# Nanobody substitutions against a fungal thiamine-binding domain protein

An arginine on a helix marks this site on a Basidiomycota thiamine-binding protein domain-containing protein. The starting nanobody meets it with an aspartate and the backbone of its CDR3 loop, while aromatic side chains cover a nearby methionine and valine. Every structure here is modelled, and each effect on binding comes from a calculation on the interface rather than an experiment.

Target: MSSSAAPVNLVSVNTAPDRAKKVIGAVIENVKDKYNIVHAGNTTTIEGVKPLLESIQPPPGILFCASMWTPEQQEEIQTIARETIPGIKTHGIPTGLQVQVGPDGIVKYLMERIDDIMAQE

Starting nanobody: QLQLVESGGGLVQAGGSLRLSCTASGSYDFMGWFRQGPGKEREFVAVINAVIGSTYYVDSVKGRFTISRDNAKNTLYLQMNSLKSEDTAVYYCAAQGDDDDGKQYWGKGTRVTVSS

A model of the two together, with the target as the first chain:
């Protein structure tokens, strides 16, 4: 009998889904010894957040807001997520950060914060 | 390879105005202005999401600075009004390109000096 932690589904809210997949995939690979995370979906709009979350089984445990969203938009997205899935862990990547540090910088940023994100409640 | 060329910097008295321009050689998804004051780290100023059109400003410039685009010229503008001495910096245009990797691109910067 093998034993492993069940995967946690992560969704992203990003207008560039292929880039989200690359960045989040790199983070997941780099933390795989500690966390079992699957990038289960992306929506390009705020209106798409609730139906995306409802469409995924098991229900997502993590939502990331990309850096293209304003802080007000990120708060709106995170509120929708918490209302849709109580206890979902959320994080908003600081607005404009990806332009400032590039995609490798975003991977580093998320790696530095993943433990805090996963400890939310 | 995306190239960004800034212009419009200069010496201006406090309370004055300048308009910075950044002309891009190609397409981008996200573009903005950053600045680096003397002895300081580079900081965010303003950004536009070219895909959805939203804009965002650091609090210290809200109401004074306006970011805008001229799509026919592929040029980003920063209108800076009511300038203060703390706005003195080298201003950089930066973009996330539309390539597969989403690479960052930076201009060389344009200097703004606000005198009292």
């Amino acid at each position: 009998m093998s034993s492993s932690a069940a995967p946690v589904n992560l969704v992203s809210v990003n207008t560039a889904p292929d880039r989200a997949k690359k960045v989040i995939g790199a983070v997941i690979e780099n933390v795989k010894d500690k966390y079992n995370i699957v990038h289960a979906g992306n929506t390009t709009t705020i209106e798409g957040v609730k139906p995306l979350l409802e469409s995924i089984q098991p229900p997502p445990g993590i939502l990331f807001c990309a850096s293209m969203w304003t802080p007000e938009q990120q708060e709106e997205i995170q509120t929708i997520a918490r209302e849709t899935i109580p206890g979902i862990k959320t994080h908003g990547i600081p607005t404009g950060l990806q332009v400032q540090v590039g995609p490798d910088g975003i991977v580093k940023y998320l790696m530095e914060r993943i433990d805090d994100i996963m400890a939310q409640e | 390879q995306l190239q960004l060329v800034e212009s419009g910097g200069g010496l201006v008295q406090a309370g004055g105005s300048l308009r910075l321009s950044c002309t891009a050689s190609g397409s981008y998804d996200f573009m903005g202005w950053f600045r680096q004051g003397p002895g300081k780290e580079r900081e965010f100023v303003a950004v536009i999401n070219a895909v959805i059109g939203s804009t965002y400003y650091v609090d210290s410039v809200k109401g004074r600075f306006t970011i805008s685009r001229d799509n026919a010229k592929n040029t980003l503008y920063l209108q800076m009004n009511s300038l203060k001495s703390e706005d003195t910096a080298v201003y950089y245009c930066a973009a996330q390109g539309d390539d597969d990797d989403g690479k960052q691109y930076w201009g060389k910067g344009t200097r703004v000096t606000v005198s009292s």

Numbering runs sequentially along each chain and follows no antibody scheme.

## 1. F30R + V51Y

Binder Phe30 rests against target Met68 and Val99, while Val51 grazes target Thr15. Computed binding goes down sharply from the start, with no reliable pose. Burying a charge against nonpolar residues may be costly, though the bulky tyrosine could also contribute.

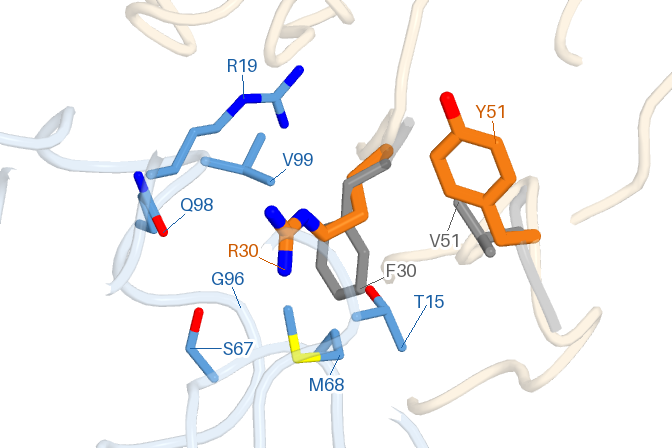
F30R + V51Y near target Thr15, Met68 and Val99, with old side chains gray, new ones orange and target residues blue. Throughout, dashed lines are the polar contacts of just the one model drawn; only those that persist from model to model count as bonds in the text.

## 2. D99W + D101Q

The backbone of binder Asp99 hydrogen-bonds to target Arg19, and Asp101 forms a salt bridge with target Lys22. This design is predicted to bind much more weakly. Its placement is uncertain, but a bulkier, less acidic loop plausibly suits this basic patch poorly.

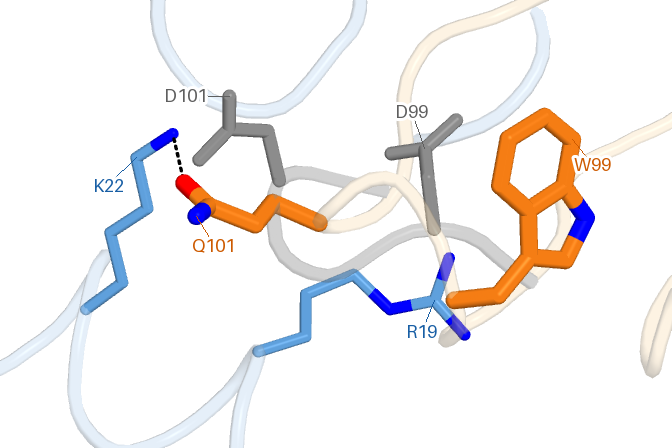
D99W + D101Q beside target Arg19 and Lys22.

## 3. D29F + N49L

Binder Asp29 pairs with target Arg19, and Asn49 lightly contacts target Met68. The substitutions are predicted to impair binding severely. No trustworthy pose emerges, but phenylalanine cannot keep the salt bridge, a likely part of the cost.

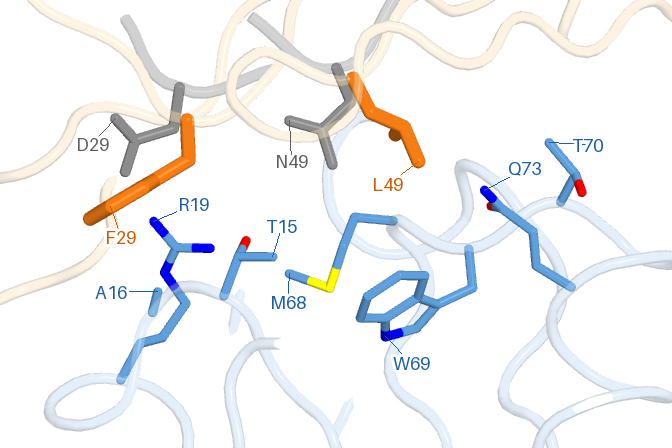
D29F + N49L near target Arg19 and Met68.

## 4. I52N + A94K

Binder Ile52 lies against target Trp69, and Ala94 just reaches target Val99. Computed binding falls steeply, leaving the pose unresolved. Asparagine may cover the tryptophan poorly, or lysine may not fit where alanine does.

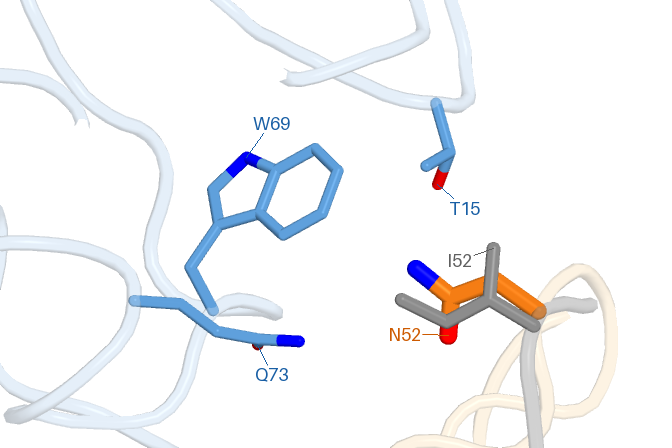
I52N near target Thr15, Trp69 and Gln73.

## 5. V51E + Q104N

Binder Val51 skims target Thr15. Binder Gln104 hydrogen-bonds to the target backbone at Val99 and Gln100 and contacts its Val101 and Gly102. The pair is predicted to bind more weakly. Without a dependable pose, neither the added charge nor the shorter amide can be singled out.

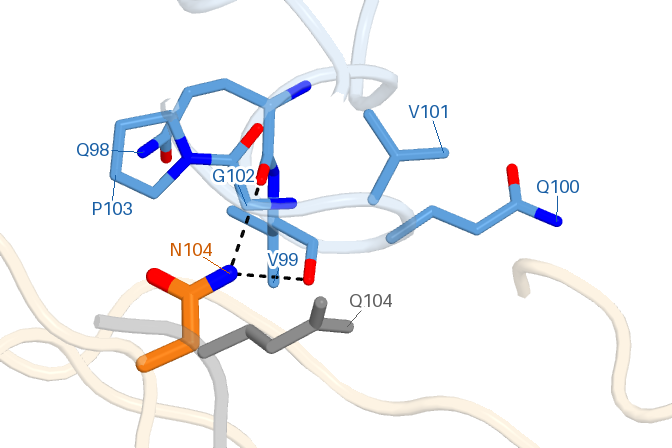
Q104N beside target Gln98 through Pro103.

## 6. S54N + G102D

Binder Ser54 sits at the edge of target Met68 and Gln73, and binder Gly102 brushes target Arg19 and Pro103. Computed binding is essentially unchanged, so neither substitution is kept.

Asn54 hydrogen-bonds to Gln73 and the Met68 backbone. Asp102 gains a salt bridge to target Lys22, but binder Asp101 loses its own, so gains and losses may cancel.

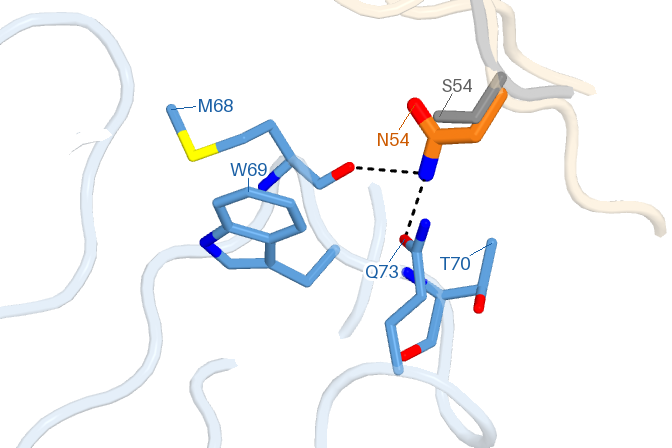
S54N near target Met68 and Gln73.

## 7. I52E + D99N

Binder Ile52 covers target Trp69, while Asp99 holds target Arg19 through its backbone. Computed binding goes down, and the pose is uncertain. Since asparagine could still make the backbone bond, the charge beside the tryptophan seems the likelier problem.

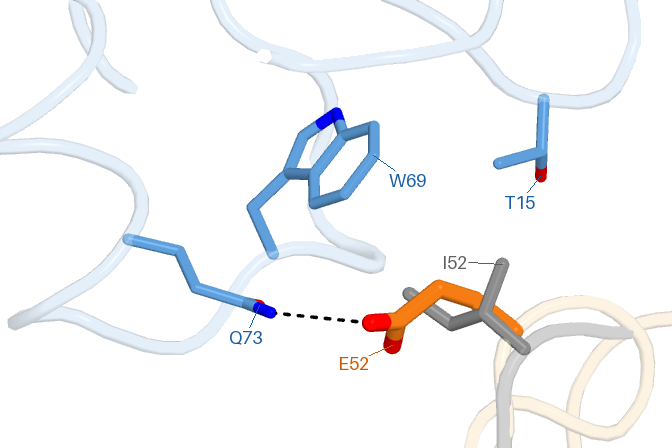
I52E near target Thr15, Trp69 and Gln73.

## 8. G102P + Q104R

Binder Gly102 has marginal contact with target Arg19 and Pro103, and Gln104 lies along target Val99 through Gly102. Much weaker binding is predicted, with no convincing pose. Proline may restrict the loop, and arginine may be too long here.

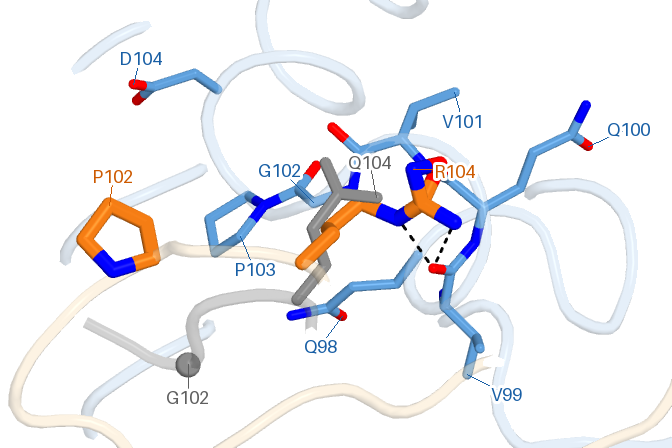
G102P + Q104R beside target Gln98 through Asp104.

## 9. F30Y + V47L

Binder Phe30 contacts target Met68 and Val99, and Val47 scarcely reaches target Thr95. These conservative substitutions are predicted to impair binding. Both add bulk, which suggests crowding, although no reliable pose confirms it.

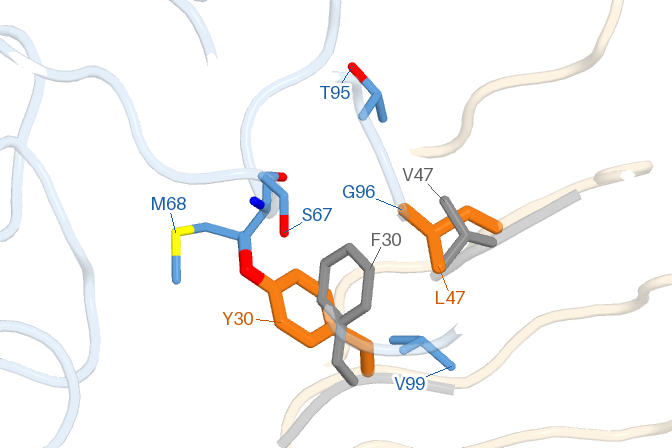
F30Y + V47L near target Met68, Thr95 and Val99.

## 10. G97D + Q104M

The backbone of binder Gly97 bonds to target Arg19, while Gln104 bonds to the target backbone at Val99 and Gln100. Computed binding drops heavily, and the placement is unclear. Methionine lacks glutamine's amide, and aspartate may crowd the loop.

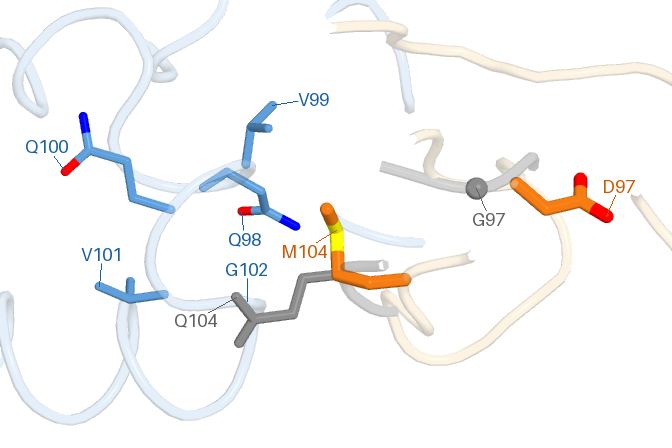
G97D + Q104M with target Gln98 through Gly102.

## 11. S54N + A94D

Binder Ser54 grazes target Met68 and Gln73, as Ala94 does target Val99. The design is predicted to bind far more weakly and has no settled pose. S54N is tolerated in design 6, so suspicion falls on Asp94, perhaps as a buried charge.

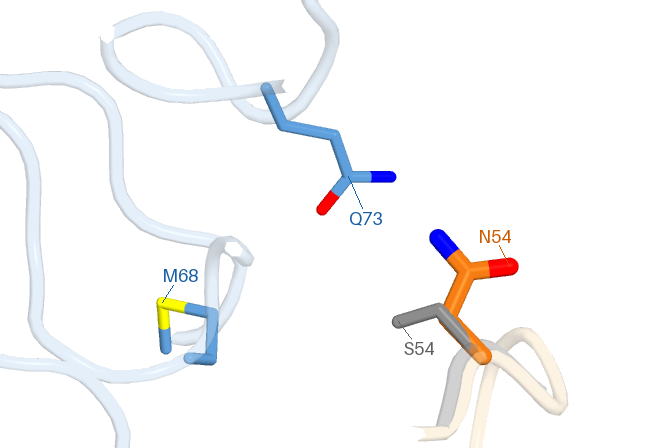
S54N laid onto the earlier design's pose, beside target Met68 and Gln73.

## 12. Q96V

In the start, still the best design so far, binder Gln96 lies against target Gln98 and hydrogen-bonds to it. Valine is predicted to improve binding, and Q96V is carried forward.

Val96 gives up that bond but contacts both Gln98 and Val99 of the target, while the backbone of binder Gly102 now bonds to Gln98. The gain probably reflects added nonpolar packing that still leaves Gln98 a polar partner.

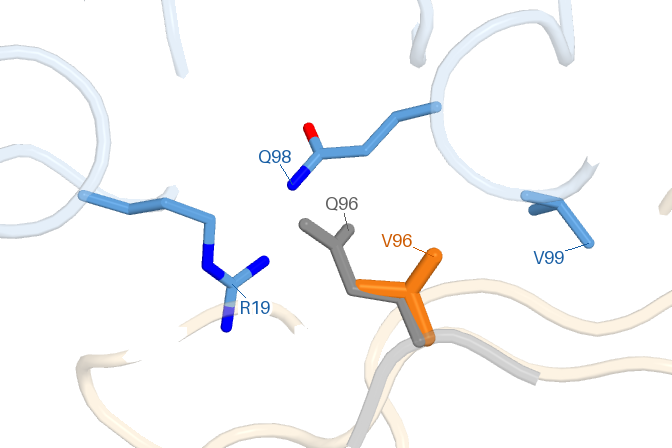
Q96V near target Arg19, Gln98 and Val99.

## 13. F30Q + Q104S

With Val96 in place, binder Phe30 contacts target Met68, Gly96 and Val99. Binder Gln104 touches target Val99, Val101 and Gly102 and bonds to the Val101 backbone. Computed binding goes up greatly, and both substitutions are kept.

Gln30 still meets Met68 and Val99, Ser104 rests on Val99 alone, and binder Ile52 gains contact with target Thr15. Less bulk around Val99 may let the nanobody settle better, but neither substitution can be credited separately.

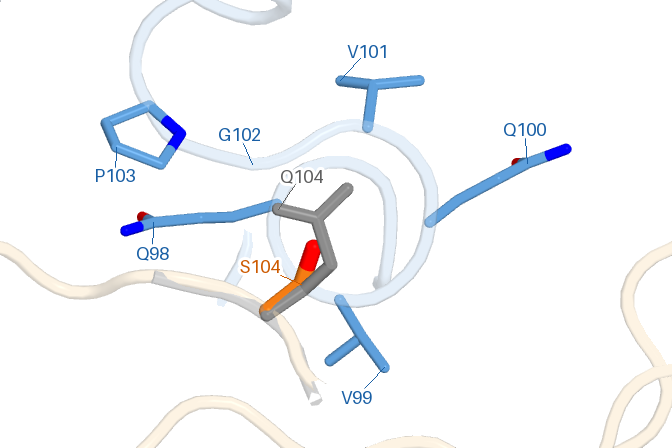
Q104S beside target Gln98 through Pro103.

## 14. K103Y

Binder Lys103 makes only glancing contact with target Pro103. Predicted binding stays level with design 13, so lysine remains. Tyr103 leans on the proline, and binder Ser104 gains a bond to the target Val99 backbone. These extra contacts do not explain the flat result.

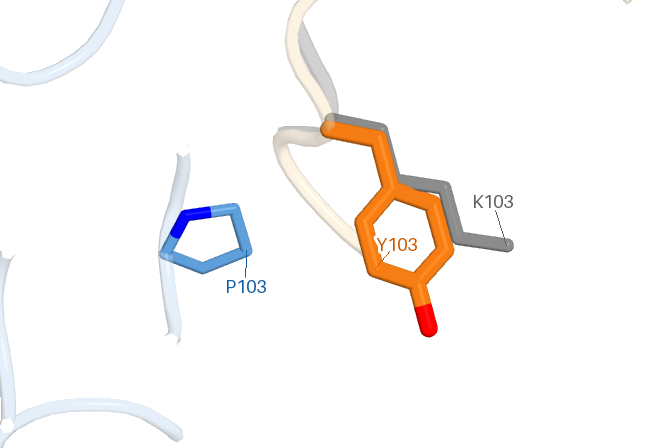
K103Y beside target Pro103.

## 15. D29N + Y56F

Binder Asp29 forms a salt bridge with target Arg19, and Tyr56 lies against target Pro71 and Thr95. This design is predicted to bind more weakly than the best design so far.

Phe56 keeps those contacts, whereas Asn29 offers Arg19 only a hydrogen bond, and binder Ile52 leaves target Thr15. The lost charge pairing is the likeliest cause.

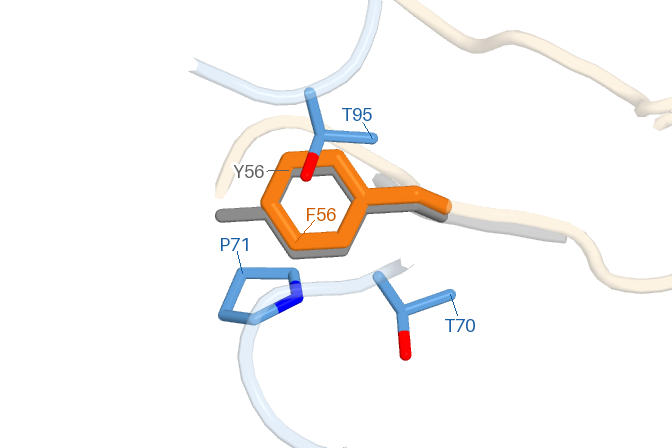
Y56F near target Thr70, Pro71 and Thr95.

## 16. D29N + S104T

Binder Asp29 again starts paired with target Arg19, and Ser104 touches target Val99. Computed binding goes down by a wide margin.

Thr104 adds bonds to the target backbone at Gln98, Val99 and Gly102, but the salt bridges to target Arg19 and Lys22 disappear. Binder Asn49 also loses its bond to the target Met68 backbone, and Ile52 its contact with target Thr15. Threonine's extra methyl may shift the interface, compounding D29N.

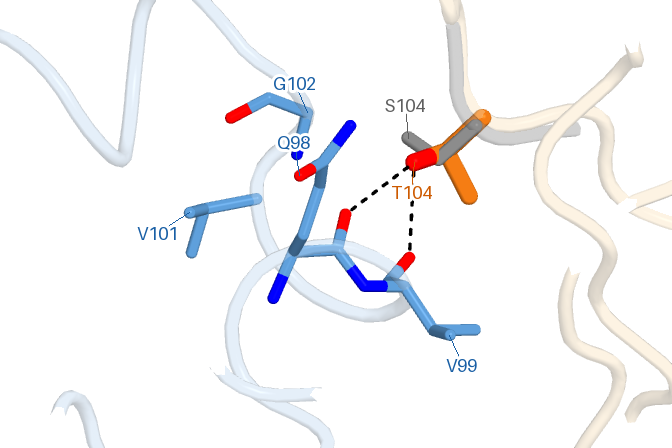
S104T near target Gln98, Val99 and Gly102.

## 17. D98A + D101L

Binder Asp98 bonds through its backbone to target Arg19, and Asp101 pairs with target Lys22. Computed binding hardly moves, and the pair is not kept.

Ala98 preserves the backbone bond, while Leu101 only brushes target Arg19 and Pro103. The Lys22 salt bridge therefore looks dispensable, perhaps because water competes for it.

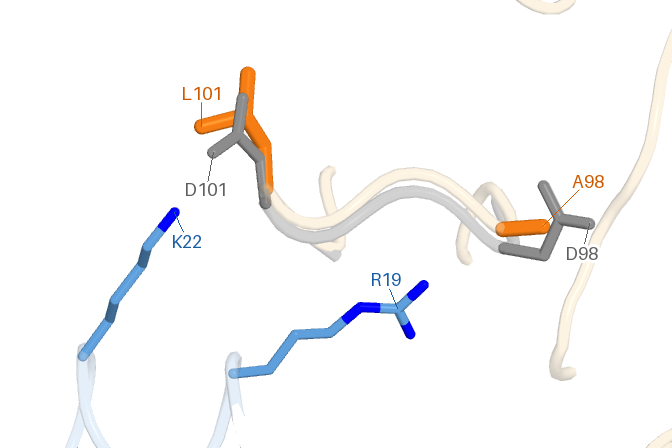
D98A + D101L beside target Arg19 and Lys22.

## 18. M31A + G97A

Binder Met31 has no consistent target contact, and the Gly97 backbone bonds to target Arg19. The design is predicted to bind more tightly than design 13, and both substitutions are kept.

Ala97 retains the bond, though binder Asp98 loses its own, and Ala31 just reaches target Val99. Binder Val47 now contacts target Gly96, and Ser104 bonds to the backbone of target Gly102. Ala31 may free space, or Ala97 may steady the loop.

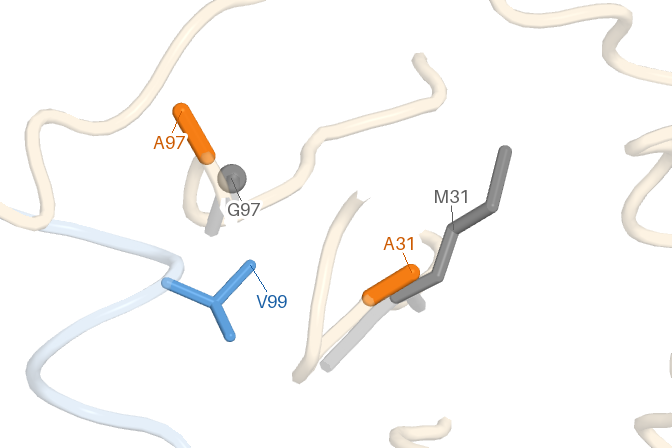
M31A + G97A near target Val99.

## What the predictions favor

The best design overall is design 18, carrying F30Q + M31A + Q96V + G97A + Q104S. It has a confidently modelled interface and is predicted to bind far more tightly than the start.

Final nanobody: QLQLVESGGGLVQAGGSLRLSCTASGSYDQAGWFRQGPGKEREFVAVINAVIGSTYYVDSVKGRFTISRDNAKNTLYLQMNSLKSEDTAVYYCAAVADDDDGKSYWGKGTRVTVSS

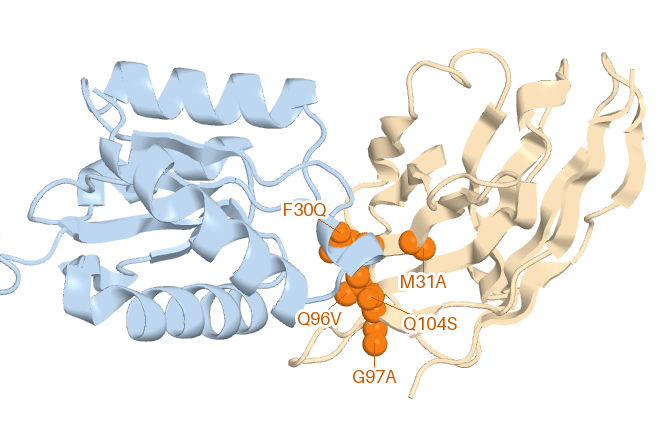
The final complex, with the target pale blue, the binder pale orange and side chains that differ from the start as orange spheres.

Around target Val99, the predictions favor modestly sized binder side chains: valine at 96, glutamine at 30 together with serine at 104, and alanine at 31 together with alanine at 97. Only Val96 is tested alone. At target Arg19, they favor a negative charge at binder position 29, backed by backbone bonds from 97 and 99. The acidic side chains at binder 98 and 101 appear less important.

Further packing comes from binder Ile52 on target Thr15 and Trp69, Tyr56 on Pro71 and Thr95, Phe34 on Val99 and Gln100, and Trp106 on Gln100. Positions 34 and 106 are never varied.

The paired substitutions argue, less directly, against a charge at binder 94, polar residues at 52, arginine or tyrosine at 30, anything larger than serine at 104, and a neutral residue at 29. Extra hydrogen bonds alone do not reliably raise computed binding.